Interviewer: The target is a bacterial electron transfer flavoprotein alpha/beta-subunit N-terminal domain-containing protein.

Target sequence: MSDTKKIAVIVRDRPGEALRVSGGLTLADDTVDVFILDRKLDKANPEIAAPLELVNELELKTYSNNPDNGATTLTLDEMAKKLLEYDVVVPY

Starting minibinder: MSKKEKILDYIAKEMPPDAAEILKEFLKNPSLSEEEKKKLYKTMEEYMSDGSAFAMKYFIEKMNR

Predicted complex (target, then binder):
């Protein structure tokens, strides 16, 4: 009945791309949460800073196992369990 | 400006102005013929990153009447 999905976007190898995809996937009114894995985001890089600002303006929930990313800190085990709540997981 | 319009402005800023306008109009009235859709997708693939094009195609496929 409802076509709304709960989507997790994994930020791993291509953080700028992942963050752009996160914002874009909200256009169809799906819920999008962002999971930032391992690396500290290079906020000096405008290719990352700009889409990160969009993600923040949209108030998307963000999680990371790296506390330096300014997201809700979860261990990898906690993230693995939390990802089970999602209909779709999209890695980048 | 609405949240969705901000997203489109950000993602579509490198698109030609006429293609970007089609996306903005689609937000208001999601109605593209198959011919219009194919033409738009070709432009999106030419000007957008892989992820942005994917997100926009997903949006269009889900919402198109």
């Amino acid at each position: 009945m409802s076509d709304t999905k709960k989507i997790a976007v994994i930020v791993r190898d291509r953080p700028g791309e992942a963050l752009r995809v996160s914002g874009g996937l909200t256009l169809a009114d799906d819920t999008v949460d962002v999971f930032i894995l391992d690396r500290k985001l290079d906020k000096a890089n405008p290719e990352i800073a700009a889409p990160l600002e969009l993600v923040n303006e949209l108030e998307l929930k963000t999680y990371s196992n790296n506390p330096d990313n300014g997201a809700t800190t979860l261990t990898l085990d906690e993230m693995a369990k939390k990802l089970l709540e999602y209909d779709v997981v999209v890695p980048y | 400006m609405s949240k969705k319009e901000k997203i489109l402005d950000y993602i579509a800023k490198e698109m030609p102005p006429d293609a970007a306008e089609i996306l903005k109009e689609f937000l208001k009235n999601p109605s593209l013929s198959e011919e219009e859709k194919k033409k738009l997708y070709k432009t999106m693939e030419e000007y957008m990153s892989d992820g942005s094009a994917f997100a926009m195609k997903y949006f269009i496929e889900k919402m198109n009447r």

All structures and binding outcomes here are computed predictions, with no experimental measurement behind them.

With the starting binder as the template, what does Y10R+F54A do?

Designer: It is predicted to weaken binding greatly. Binder Y10 lies against target R20, A50, P51 and L54, while binder F54 only grazes the surface. The variant has no reliable pose, perhaps because charged arginine replaces a ring on a largely nonpolar patch.

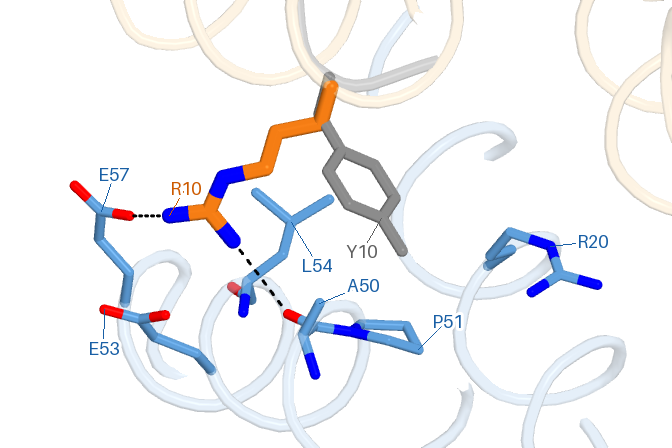
Y10R beside target R20, A50, P51 and L54, with the old side chain gray, the new orange and target residues blue. The close-ups each come from a single predicted structure, whose polar contacts are dashed; the text goes by what most predictions agree on, which may be fewer bonds.

Interviewer: What about I7N+Y10I?

Designer: Predicted affinity is far lower, and the binder's placement becomes uncertain. Binder I7 rests on target L27 and L58, which probably suit polar asparagine poorly, though losing the ring may also matter.

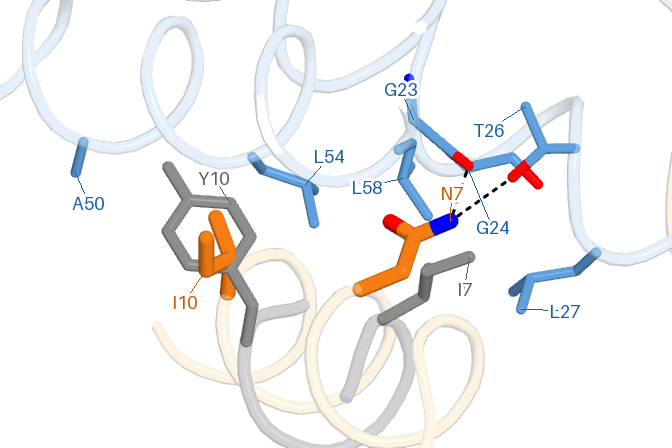
I7N+Y10I near target L27, A50, L54 and L58.

Interviewer: How does K4V+Y10M+G51S fare?

Designer: It is predicted to bind much worse, with no dependable pose. Valine cannot reproduce binder K4's salt bridge to target D29 or its hydrogen bond to the backbone of target L27. Binder Y10 and G51, whose backbone hydrogen-bonds to target E17, also change, so the cause is unresolved.

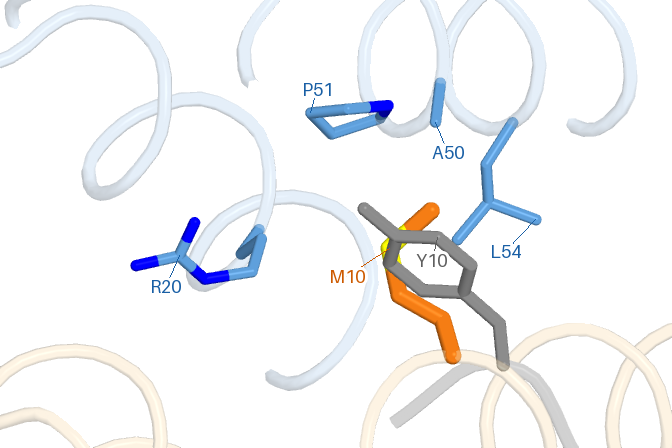
Y10M with target R20, A50, P51 and L54.

Interviewer: And L8I+Y10F?

Designer: This pair is predicted to strengthen binding and becomes the template. Binder I8 still touches target L27, and binder F10 keeps all of tyrosine's partners. Shedding the hydroxyl may suit that nonpolar patch, but the unchanged contacts do not explain the gain.

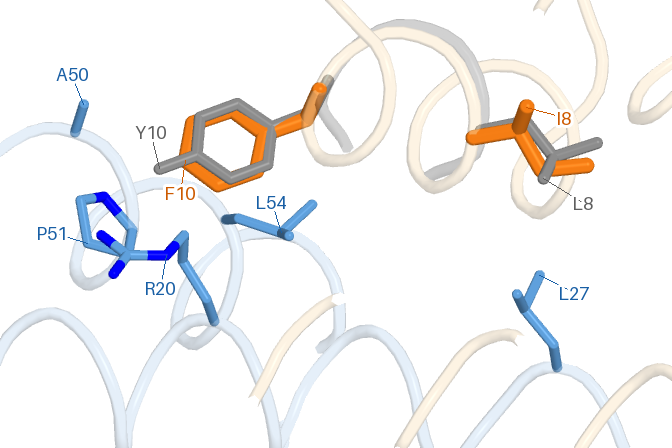
L8I+Y10F against target R20, L27, A50, P51 and L54.

Interviewer: What happens with K4N+A55M?

Designer: Predicted affinity falls sharply, and no clear complex emerges. Binder A55 sits against target G24 and L25, where methionine may not fit. Neutral asparagine also gives up the salt bridge to target D29.

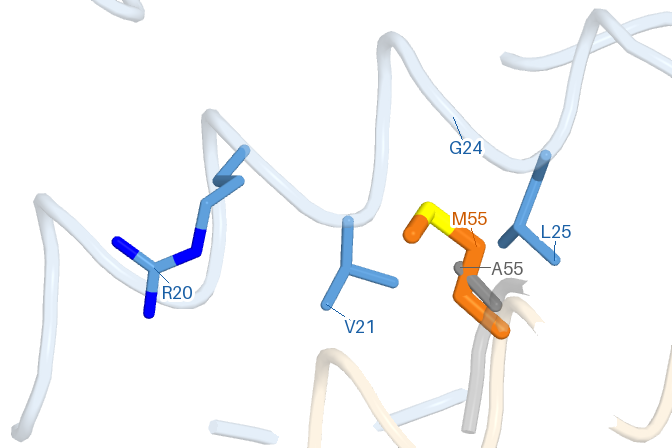
A55M near target V21, G24 and L25.

Interviewer: What does I7V+I11H give?

Designer: Much weaker predicted binding, without a trustworthy pose. Valine shortens the side chain facing target L27 and L58, while histidine adds polarity where binder I11 skims target R20, G23 and G24. Their effects cannot be separated here.

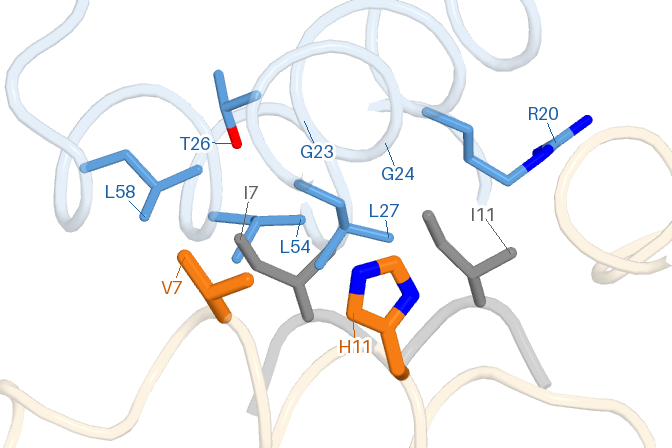
I7V+I11H overlaid on the template's pose, near target R20, G24, L27 and L58.

Interviewer: How about D50L+M56I?

Designer: It is predicted to bind worse. Binder position 50 only brushes target E17 either way, but isoleucine largely loses methionine's contact with target L27, possibly through shorter reach. Binder K4 and S49 lose hydrogen bonds and K6 its salt bridge, despite new contacts from binder K3 and I7.

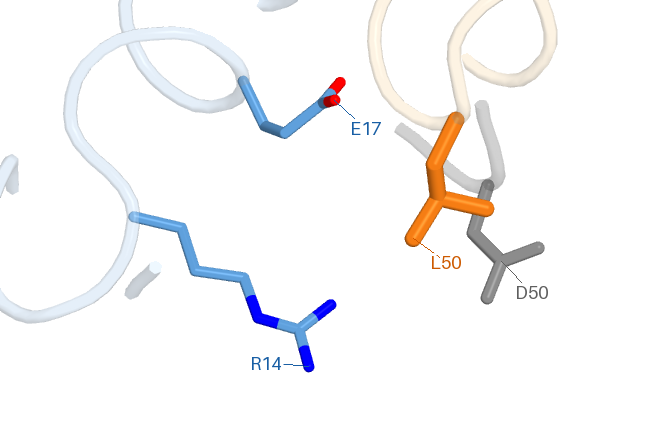
D50L beside target R14 and E17.

Interviewer: And K6L+I7R+F10Y?

Designer: That is predicted to weaken binding severely, leaving no reliable placement. Leucine cannot keep binder K6's salt bridge to target E57, and arginine brings charge against target L27 and L58. The starting binder docks with tyrosine, so F10Y alone seems an unlikely explanation.

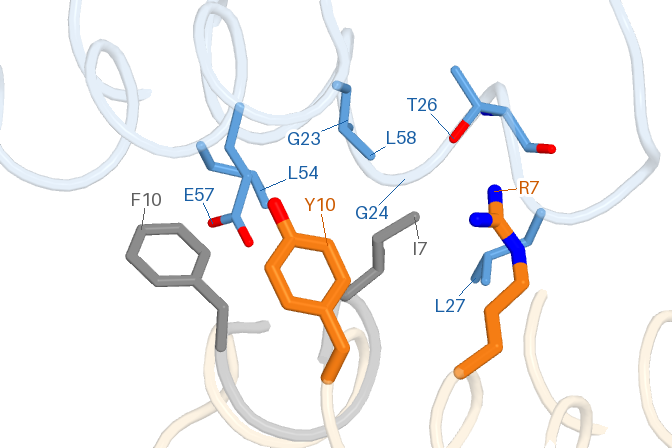
I7R+F10Y overlaid on the template's pose, near target L27, L54, E57 and L58.

Interviewer: What comes of F10M+A55F?

Designer: Predicted affinity is much lower, with the pose unresolved. The binder loses its ring against target A50, P51 and L54 and gains one by target G24, where there is probably little room.

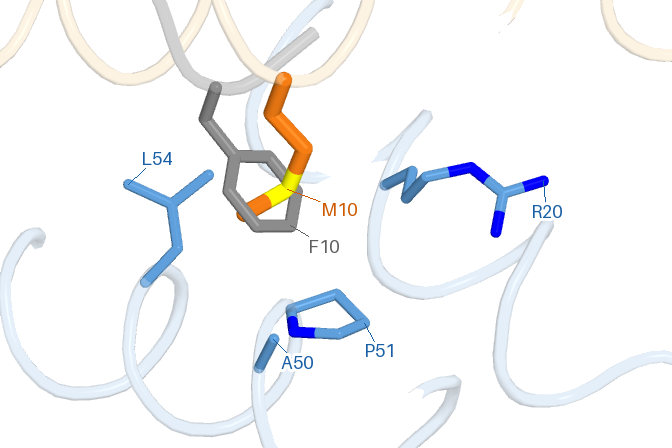
F10M facing target R20, A50, P51 and L54.

Interviewer: How does I7V+F59Y compare?

Designer: Predicted binding is about the same, so the template stays. Binder V7 retains target L27 and L58 and adds G23, while binder Y59 keeps target L27 but loses A28. Valine thus looks tolerable, which casts suspicion on histidine in I7V+I11H.

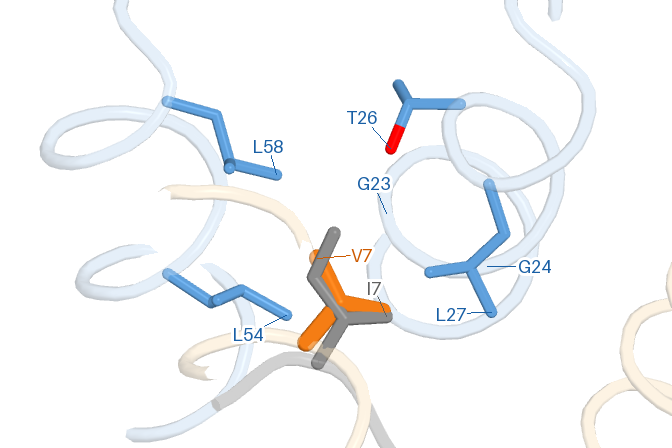
I7V among target G23, L27 and L58.

Interviewer: What about F10L+F54I?

Designer: The variant is predicted to bind worse. Binder L10 keeps target R20, P51 and L54 but misses A50, and binder I54 loses phenylalanine's faint contact with target L25 and Y92. The smaller side chains seem to cover the surface less well.

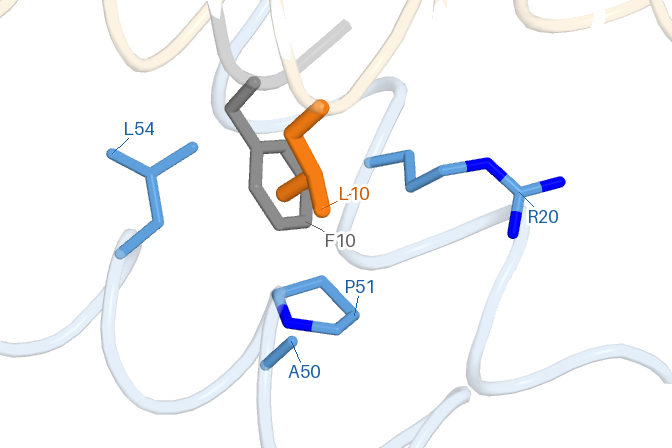
F10L beside target R20, A50, P51 and L54.

Interviewer: And F10Y+G51V?

Designer: Predicted affinity drops steeply, and no convincing pose remains. Since the starting binder accommodates tyrosine, valine is the likelier cause. It may crowd the spot where binder G51's backbone approaches target E17.

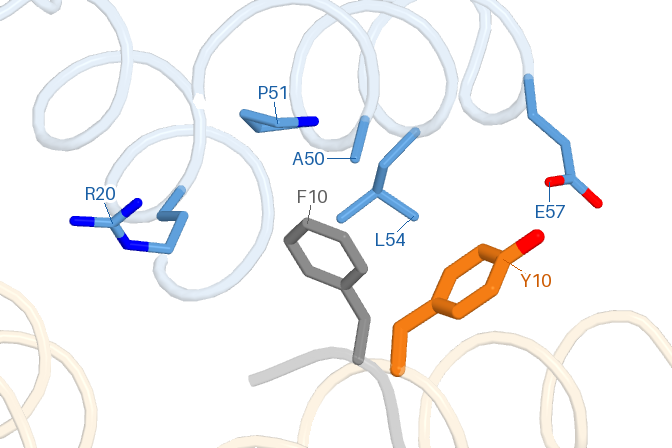
F10Y overlaid on the template's pose, with target R20, A50, P51 and L54.

Interviewer: What does I7V+R65N do?

Designer: It is predicted to bind better, and both mutations enter the template. Binder V7 keeps target L27 and L58, while position 65 of the binder makes no lasting contact before or after. The contacts leave this gain unexplained, and neither mutation is tested alone.

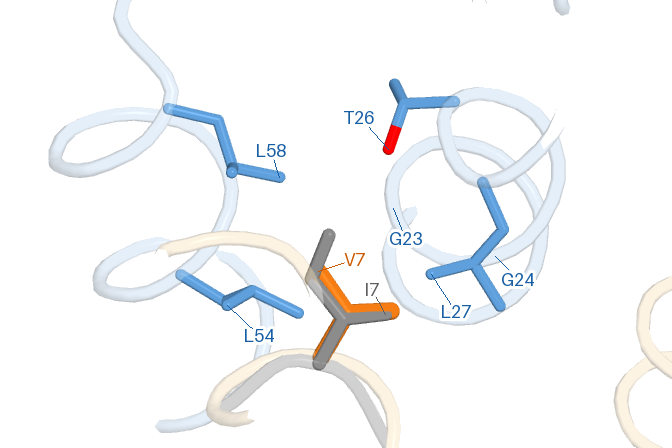
I7V near target G23, L27 and L58.

Interviewer: From there, how does V7L+D50F fare?

Designer: It is predicted to weaken binding greatly, with no credible pose. Leucine branches differently from valine and isoleucine and may fit poorly against target L27 and L58. Alternatively, bulky phenylalanine may be unwelcome near target E17.

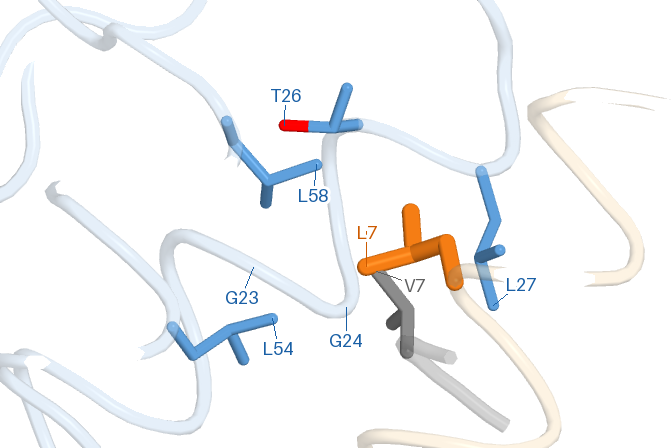
V7L against target G23, L27 and L58.

Interviewer: And K6H+A55Q+K62N?

Designer: Predicted affinity is far lower, and the docking is uncertain. The replaced lysines form salt bridges with target E57 and D30. Glutamine also adds bulk by target G24, so crowding is plausible, as with A55M and A55F.

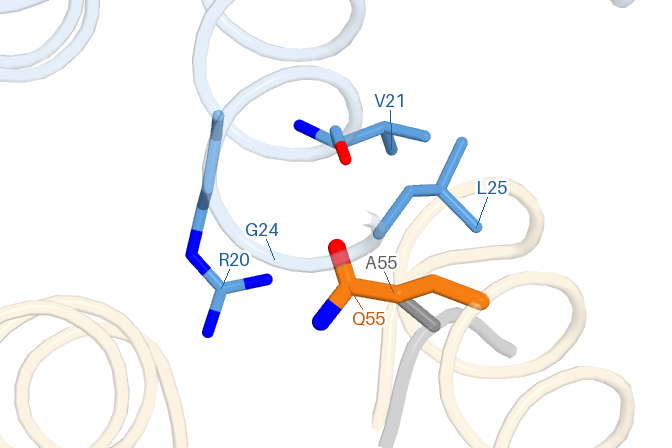
A55Q beside target V21, G24 and L25.

Interviewer: What happens with D50N+G51K?

Designer: This variant is predicted to bind much worse and cannot be placed reliably. Binder D50 has only a glancing contact, whereas G51 hydrogen-bonds to target E17. Like serine and valine, lysine may obstruct an approach that glycine permits.

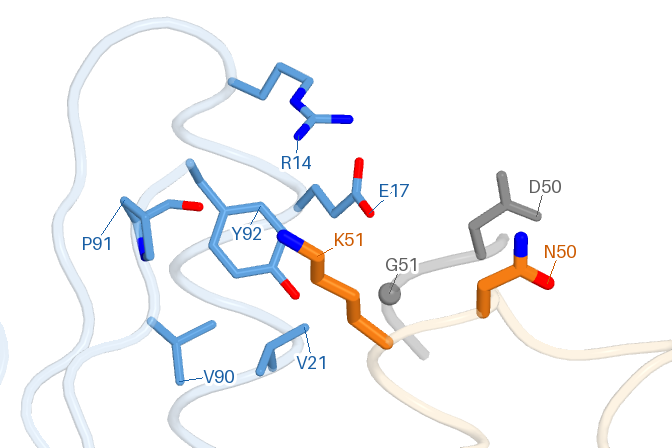
D50N+G51K near target R14, E17, V21 and Y92.

Interviewer: How about I11H+K37L+Y58R?

Designer: Predicted affinity is lower. Binder R58 trades tyrosine's hydrogen bond to target D30 for a salt bridge and touches target A28 instead of L25. Binder H11 engages target R20 and G24, and binder position 37 stays off the interface. Losing the ring, or partly burying histidine, may outweigh the new contacts.

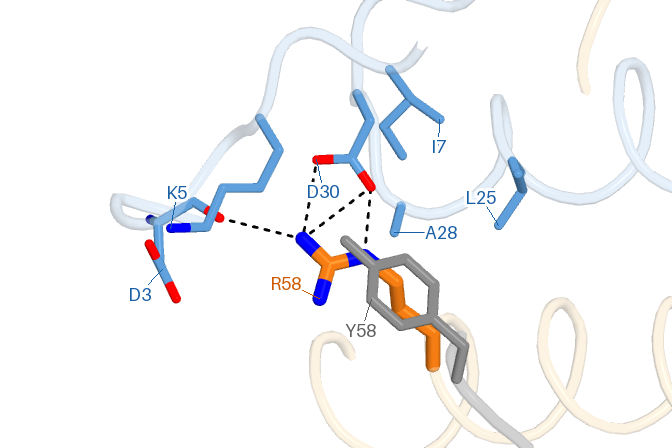
Y58R with target L25, A28 and D30.

Interviewer: What does K38R+S49Y+F59Y give?

Designer: It is predicted to strengthen binding and becomes the template. Binder Y49 exchanges serine's hydrogen bond to target E17 for packing across target E17, R20 and E47. Binder E14 gains a salt bridge to target R20, and binder D50's backbone bonds to target E17. Binder R38 makes no steady contact and Y59 loses target A28, so S49Y is a plausible but unproven source of the gain.

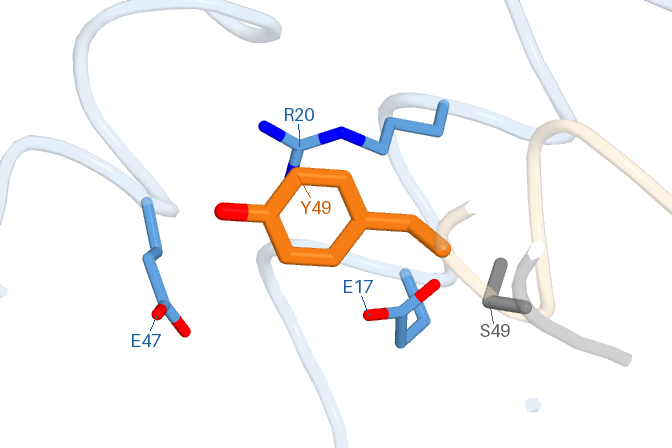
S49Y against target E17, R20 and E47.

Interviewer: And I11H+Y41E?

Designer: It is predicted to bind far worse, with no dependable pose. Binder I11 only grazes target L27, and binder Y41 has no stable target partner, so contacts explain little. The polar replacements might disturb the binder's own fold.

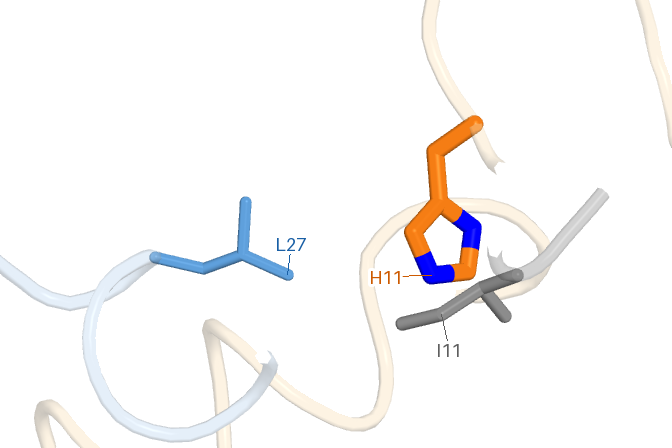
I11H overlaid on the template's pose, beside target L27.

Interviewer: Which design is best overall?

Designer: The one carrying I7V+L8I+Y10F+K38R+S49Y+F59Y+R65N. It has a confidently modelled interface and is predicted to bind far better than the start.

Final sequence: MSKKEKVIDFIAKEMPPDAAEILKEFLKNPSLSEEEKRKLYKTMEEYMYDGSAFAMKYYIEKMNN

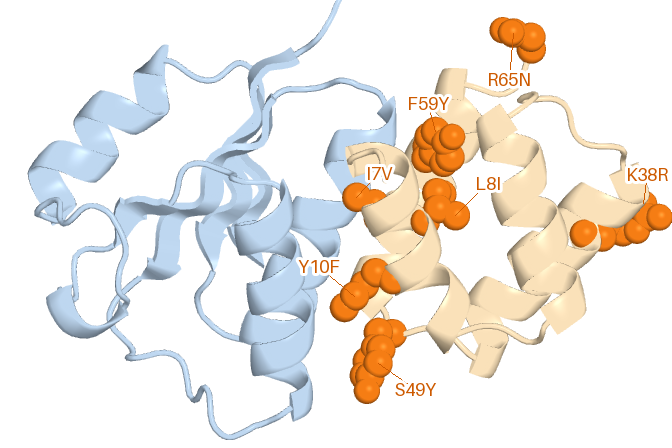
The final complex, with the target pale blue, the binder pale orange and side chains that differ from the start as orange spheres.

Interviewer: What does this target want from a binder?

Designer: The predictions favor a nonpolar center: binder V7, I8 and Y59 around target L27, and binder F10 on target A50, P51 and L54. They also favor tyrosines at binder position 49, spanning target E17, R20 and E47, and at binder position 58, meeting target L25 and D30. Small binder residues G51 and A55 appear to allow a close approach to target E17 and G24.

Complementary charges surround this center. Binder K3, K4 and K62 pair with target E59, D29 and D30, respectively, and binder E14 and D50 with target R20 and R14.

In the binder, the predictions argue against polar residues at 7, nonaromatic ones at 10, histidine at 11 and larger side chains at 51 or 55. Every variant combines mutations, so each of these preferences remains an inference.